Client: The target is the ferredoxin subunit of nitrite reductase or a ring-hydroxylating dioxygenase, from Cytophagales.

Target sequence: MNILKQINSAWPTRWAVVFLFLFLNCSPDQSDDPIPYQPFADIVMNLNLPENTGLRSTGGYRYIGGGIRGIILYNQGSNVFYAYERNCSFHPNDACATVNVDVSTLFMIDPCCNSQFNFSTGNPQGGAASRPLRKYRTTLLANTLTITDEIVDQ

Starting minibinder: VREEREISDEELDQLLNQKLLRFYRKYGKSERGQIIFRYLKRVLQIFRRNRDNERVIRIAIIVIQILEIL

Consultant: All structures and binding effects here are computed estimates that still need confirming by experiment.

Client: If Asn17Leu were made in the binder, would binding suffer?

Consultant: No, it is predicted to hold steady. Asn17, on helix 1, rests against the target's Leu106 and hydrogen-bonds to its backbone. Leucine keeps the packing but cannot make that bond, and the binder's Gln45 also loses touch with target Gly59. The bond seems dispensable, or the nonpolar contact makes up for it. The starting design remains the incumbent, the best so far.

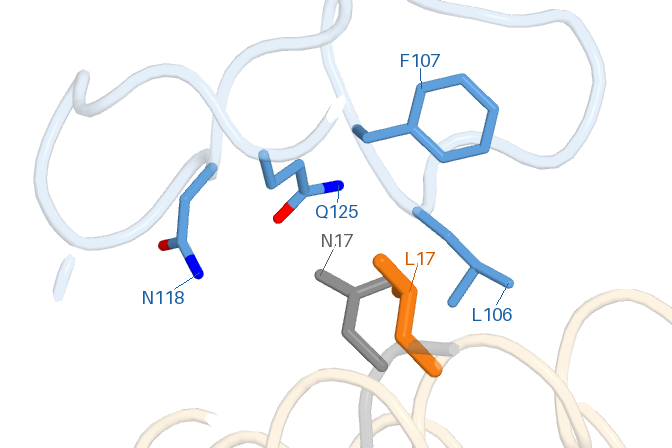
Asn17Leu near target Leu106 and Phe107, with the old side chain gray, the new one orange and target residues blue. The close-ups each come from a single predicted structure, whose polar contacts are dashed; the text follows the consensus of the predictions, so the two can differ.

Client: True or false: Lys41Thr makes it a weaker binder.

Consultant: True, predicted binding weakens. Lys41, on helix 2, hydrogen-bonds to the target's Thr105 and lies against Leu106. With threonine, no reliable bound arrangement emerges. It is probably too short to do both jobs.

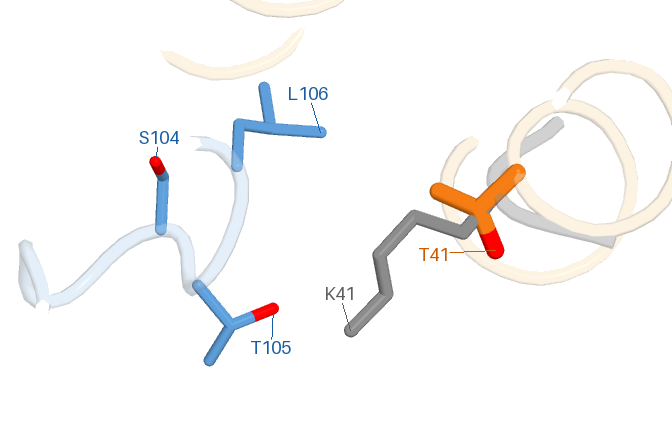
Lys41Thr laid onto the earlier pose, beside target Thr105 and Leu106.

Client: What does Phe37Tyr do to affinity?

Consultant: It lowers the computed affinity. Phe37, on helix 2, sits against the target's Ser104 and Leu106, while the tyrosine design cannot be placed with confidence. The added hydroxyl may lack room or a hydrogen-bonding partner.

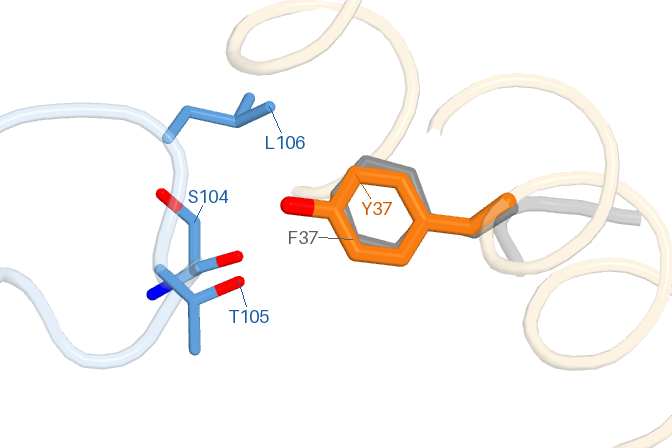
Phe37Tyr overlaid on the earlier pose, near target Ser104 and Leu106.

Client: If the binder carried Arg49Lys, would binding get stronger?

Consultant: No, it is expected to stay about the same. Arg49, on helix 2, leans on the target's Gly77, whereas lysine only grazes target Thr58. Both are long and positive, and arginine's contact apparently adds little. The incumbent stays.

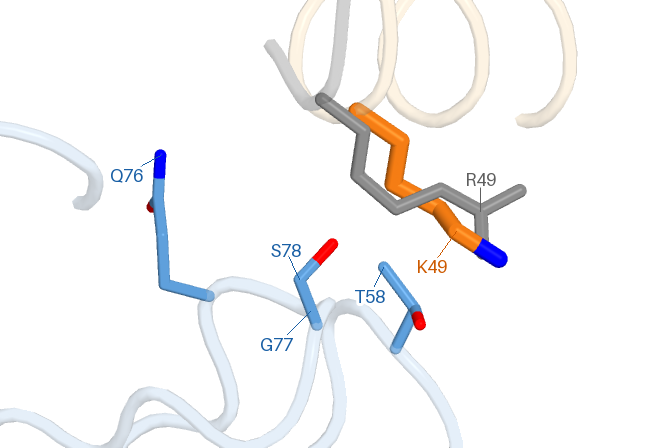
Arg49Lys with target Thr58 and Gly77.

Client: What's the binding verdict on Leu21Ile?

Consultant: Unfavorable: weaker predicted binding. Leu21, on helix 1, nestles against the target's hydrophobic Leu106 and Phe107, and the isoleucine design finds no dependable placement. Isoleucine is similarly nonpolar but branches nearer the backbone, which suggests that shape matters here.

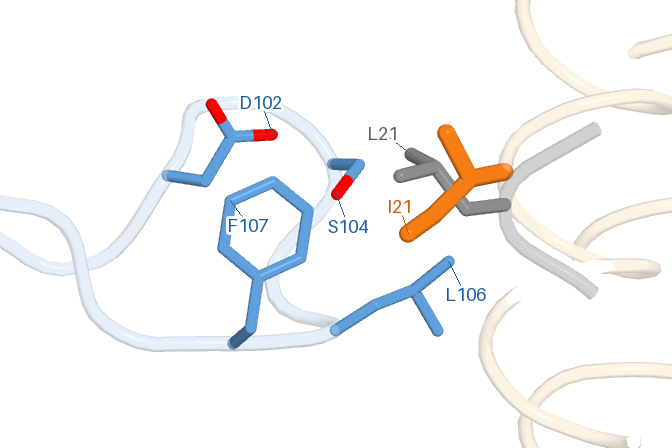
Leu21Ile beside target Leu106 and Phe107.

Client: Gln45Tyr: good idea or bad idea for binding?

Consultant: Good idea, predicted affinity rises sharply. Gln45, on helix 2, lies against the target's Thr58 and Gly59 and hydrogen-bonds to the Thr58 backbone. Tyrosine gives up that bond while covering the same residues. Glycine has no side chain, so it plausibly leaves a flat surface that suits a broad, rigid ring. This design becomes the incumbent.

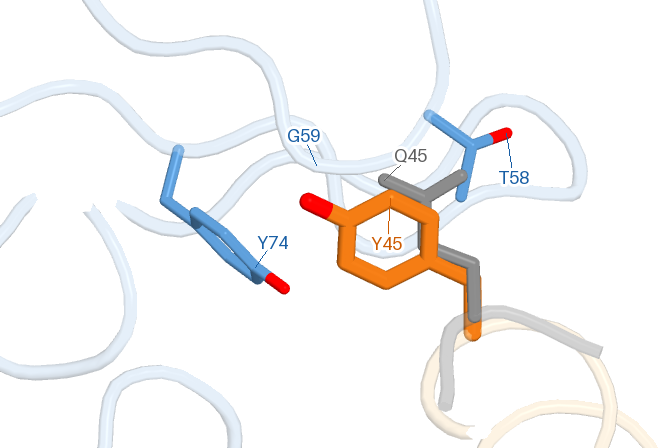
Gln45Tyr with target Thr58, Gly59 and Tyr74.

Client: If Arg48Leu were made on top of that, would binding suffer?

Consultant: Yes, severely, according to the prediction. Arg48, on helix 2, hydrogen-bonds to the target's Tyr74 and presses against Ser120. Leucine leaves the binder's position uncertain, probably because it has neither the reach nor the polar tip for those contacts.

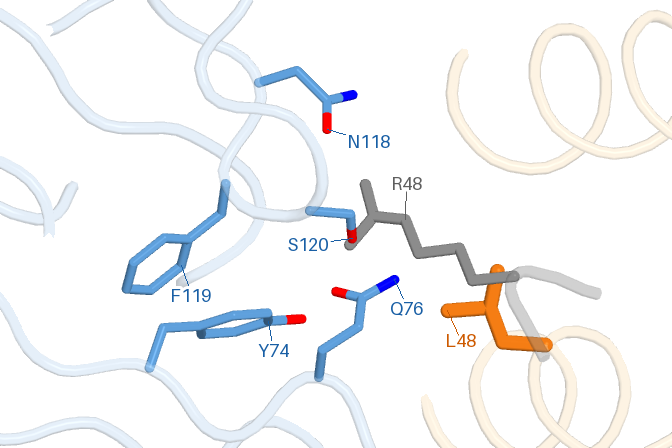
Arg48Leu near target Tyr74 and Ser120.

Client: True or false: Leu21Ile weakens the binder now that it carries Tyr45.

Consultant: True, modelled binding becomes much weaker. This time isoleucine still meets the target's Leu106 and Phe107, as leucine does. Elsewhere, binder Asn17 gains a hydrogen bond to target Gln125 but stops packing against Leu106, and binder Arg49 loses a bond it makes to target Ser78 in the incumbent. The different branching may shift how the binder sits, though these small changes hardly explain so large a drop.

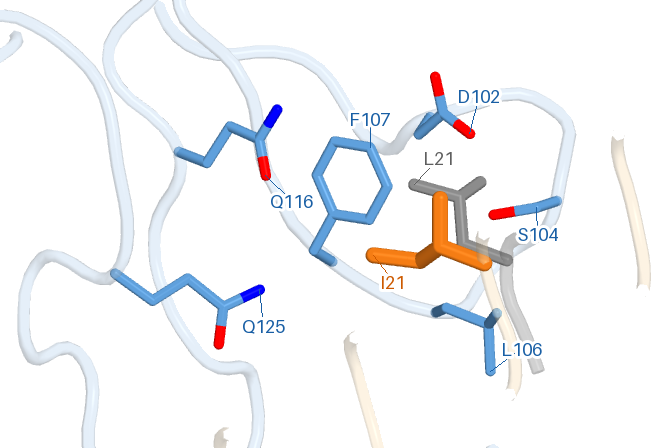
Leu21Ile with target Leu106, Phe107 and Gln125.

Client: What does Lys41Glu do to affinity?

Consultant: It cuts predicted affinity heavily. Lysine's contacts with the target's Thr105 and Leu106 give way to a complex too uncertain to interpret. Glutamate is shorter, oppositely charged and unable to donate a hydrogen bond. Since neutral threonine also hurts, the position seems to need a long donor.

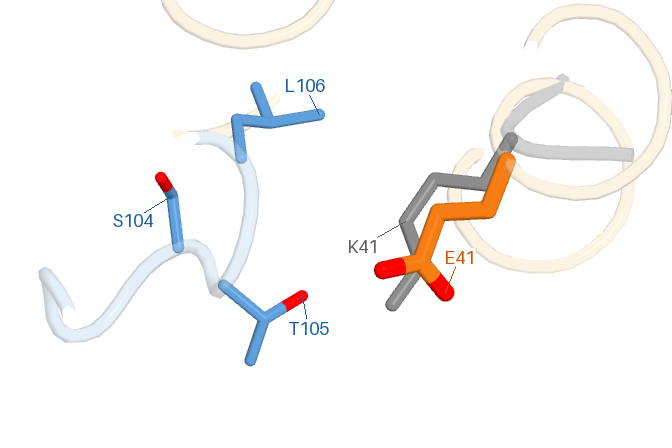
Lys41Glu superimposed on the earlier pose, by target Thr105 and Leu106.

Client: If the binder carried Tyr24Arg, would binding get stronger?

Consultant: No, it is expected to weaken greatly instead. Tyr24, on helix 1, covers Val103 and Ser104 in a target loop, and the arginine design has no convincing bound structure. A flexible, charged chain is probably a poor replacement for the ring's packing surface.

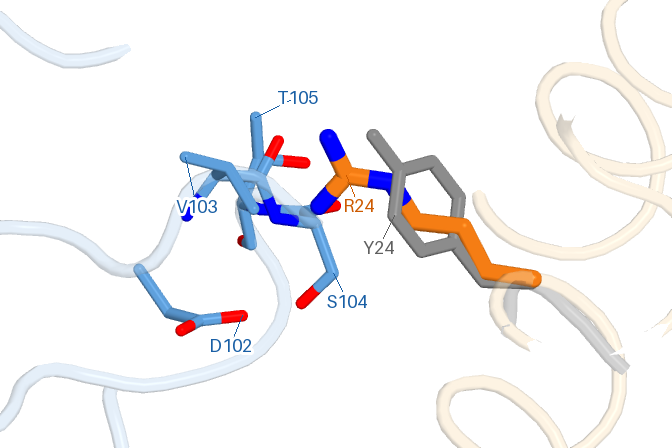
Tyr24Arg laid onto the earlier pose, near target Val103 and Ser104.

Client: What's the binding verdict on Arg48Lys?

Consultant: Strongly unfavorable: far weaker computed binding. Where arginine engages the target's Tyr74 and Ser120, lysine yields no trustworthy placement. Positive charge alone thus seems insufficient, and arginine's extra reach and flat guanidinium group probably matter.

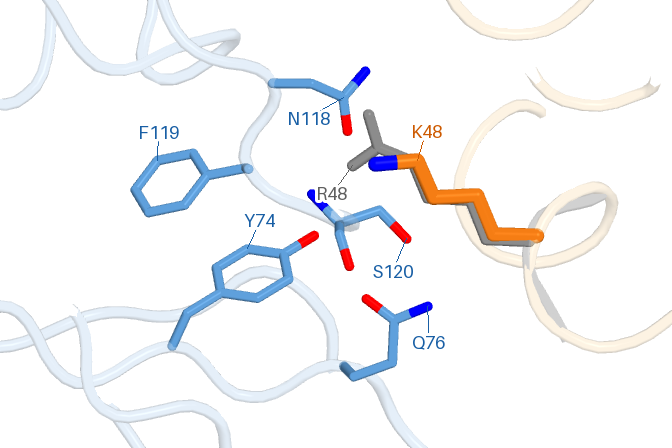
Arg48Lys overlaid on the earlier pose, with target Tyr74 and Ser120.

Client: Leu20Tyr: good idea or bad idea for binding?

Consultant: Bad idea, predicted binding drops steeply. Leu20, on helix 1, is among the side chains surrounding the target's Leu106. With tyrosine, how the binder docks is unclear. The larger ring may crowd that cluster or bury its hydroxyl among nonpolar groups.

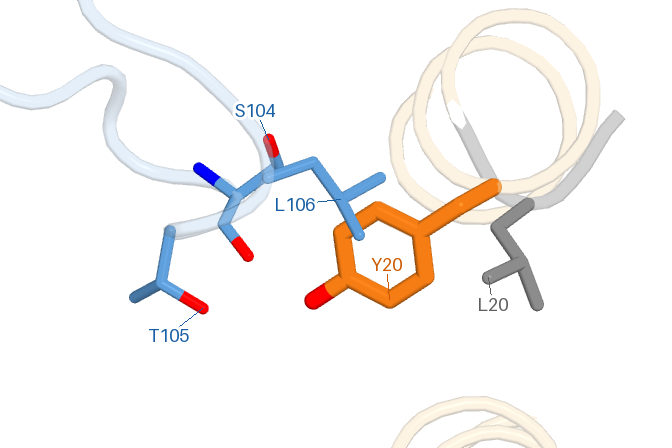
Leu20Tyr superimposed on the earlier pose, beside target Leu106.

Client: If Arg49Glu were made, would binding suffer?

Consultant: No, it is actually predicted to improve. In the incumbent, Arg49 touches the target's Gly77 and hydrogen-bonds to Ser78. Glutamate keeps the Gly77 contact, bonds to the Ser78 backbone, and adds both packing and a hydrogen bond with target Thr58. It may simply fit this patch better than a long positive chain. The incumbent now carries Gln45Tyr + Arg49Glu.

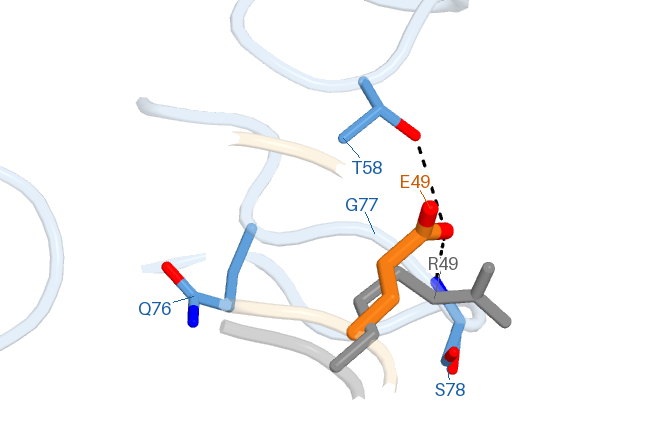
Arg49Glu with target Thr58, Gly77 and Ser78.

Client: True or false: Glu49Leu makes it a weaker binder.

Consultant: False, it becomes stronger in the prediction. Leucine abandons glutamate's hydrogen bonds to the target's Thr58 and Ser78 and settles against Gln76 and Gly77 on a target strand. Exposed hydrogen bonds compete with water, so nonpolar packing may be worth more here, and leucine also suits a helix. Negative charge appears unnecessary. Leu49 joins Tyr45 in the new incumbent.

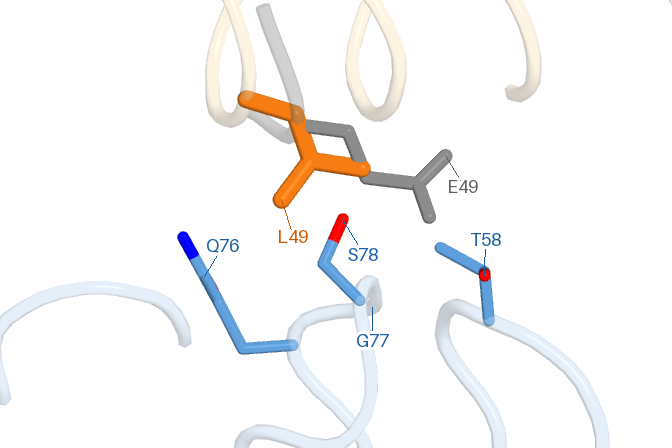
Glu49Leu among target Thr58, Gln76, Gly77 and Ser78.

Client: What does Leu49Asp do to affinity?

Consultant: It lowers the modelled affinity. Aspartate trades leucine's packing on the target's Gln76 and Gly77 for contact with Thr58 and hydrogen bonds to Thr58 and the Ser78 backbone.

Bonds change elsewhere too. Binder Arg25, Lys41 and Tyr45 gain them to target Gln116, the Ser104 backbone and Thr105, respectively. Binder Glu10, Asp13 and Asn17 lose theirs to target Asn123, Asn118 and the Leu106 backbone. This suggests that the binder shifts at the expense of the early part of helix 1. Leu49 stays.

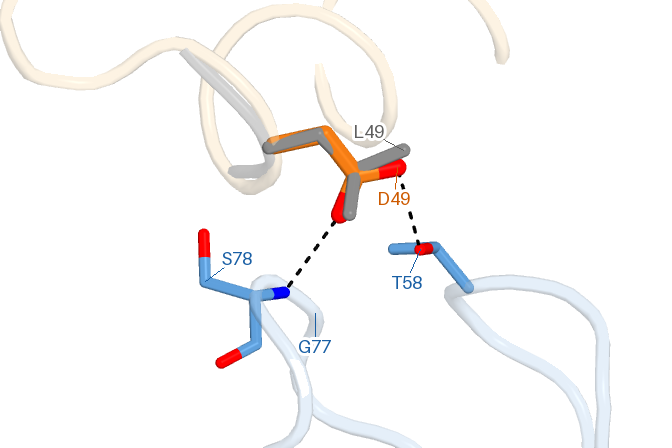
Leu49Asp near target Thr58, Gly77 and Ser78, with the old binder laid onto the new pose.

Client: If this incumbent carried Arg48Leu, would binding get stronger?

Consultant: No, it is again predicted to weaken greatly. Arg48 still holds the target's Tyr74 and Ser120 in the incumbent, and with leucine there is no reliable complex. The gain at neighboring position 49 apparently cannot cover that loss.

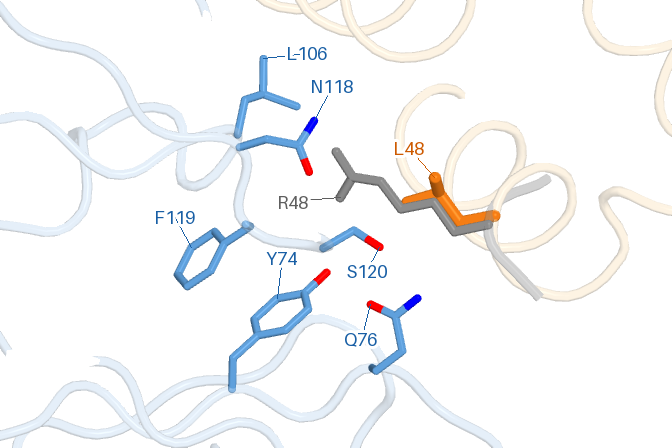
Arg48Leu overlaid on the earlier pose, by target Tyr74, Leu106 and Ser120.

Client: What's the binding verdict on Leu44Tyr?

Consultant: Unfavorable: weaker computed binding. Leu44, on helix 2, only brushes the target's Leu106. Tyrosine makes fuller contact with it, and binder Arg48 gains packing against target Tyr74. The added contacts don't explain the decline.

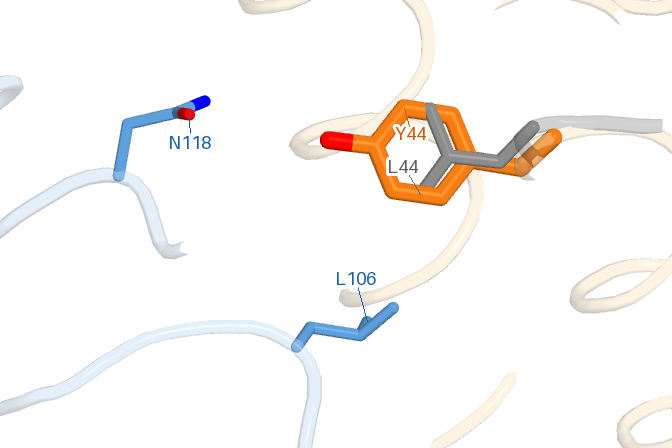
Leu44Tyr near target Leu106 and Asn118, with the old binder laid onto the new pose.

Client: Leu21Ile, with Tyr45 and Leu49 both present: good idea or bad idea?

Consultant: Bad idea, expected binding drops. Either side chain reaches the target's Leu106 and Phe107, and binder Asn17 again picks up a hydrogen bond to target Gln125. No lost contact accounts for the result, but the same direction in every background points to a preference for leucine's shape or its greater tendency to form helices.

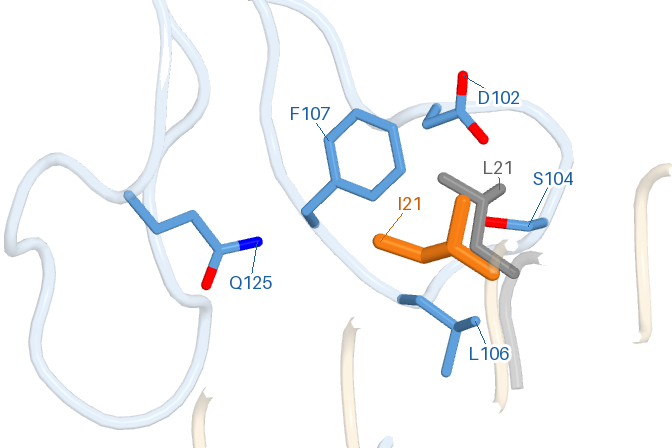
Leu21Ile alongside target Leu106, Phe107 and Gln125.

Client: If Phe37Leu were made, would binding suffer?

Consultant: Yes, it is predicted to suffer. Phe37 rests on the target's Leu106 in the incumbent, while leucine makes no lasting contact with the target. Binder Lys41 gains a hydrogen bond to the target's Ser104 backbone, apparently without compensating. Leucine seems too small here, and tyrosine too long or too polar.

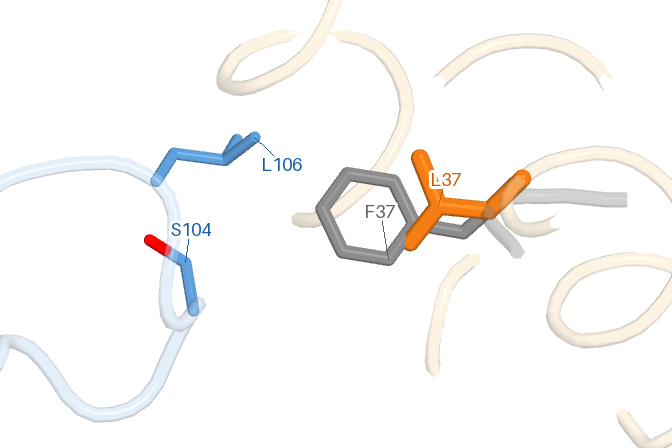
Phe37Leu with target Ser104 and Leu106.

Client: Which design comes out best overall?

Consultant: The one carrying Gln45Tyr + Arg49Leu. It is predicted to bind far better than the start, and its interface is modelled with confidence.

Final sequence: VREEREISDEELDQLLNQKLLRFYRKYGKSERGQIIFRYLKRVLYIFRLNRDNERVIRIAIIVIQILEIL

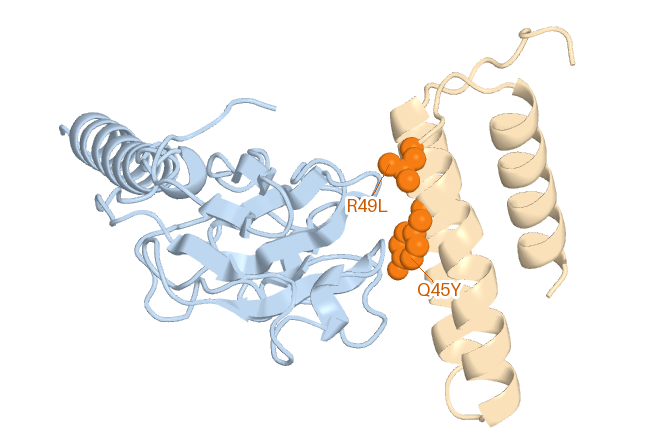
The whole final complex, with the target pale blue, the binder pale orange, and binder Tyr45 and Leu49 as orange spheres.

Client: So what does this target want from a binder?

Consultant: The predictions favor a closely fitted nonpolar cluster around the target's Leu106, built from binder Leu20, Leu21 and Phe37, with Tyr24 covering target Val103 and Ser104. They also favor long hydrogen-bond donors on helix 2: lysine at 41 for target Thr105, and specifically arginine at 48 for target Tyr74.

The predicted gains lie on that same helix, with an aromatic ring at 45 over target Thr58 and Gly59, and leucine at 49 against target Gln76 and Gly77. Binder Glu10, Asp13, Gln14 and Arg51 add contacts whose importance is untested, while position 17 tolerates leucine.

Within the binder, the predictions argue against isoleucine at 21, tyrosine at 20, 37 or 44, replacing the rings at 24 and 37, shortening 41 or 48, and returning a charge to 49. They seem to reward a close fit more consistently than extra hydrogen bonds.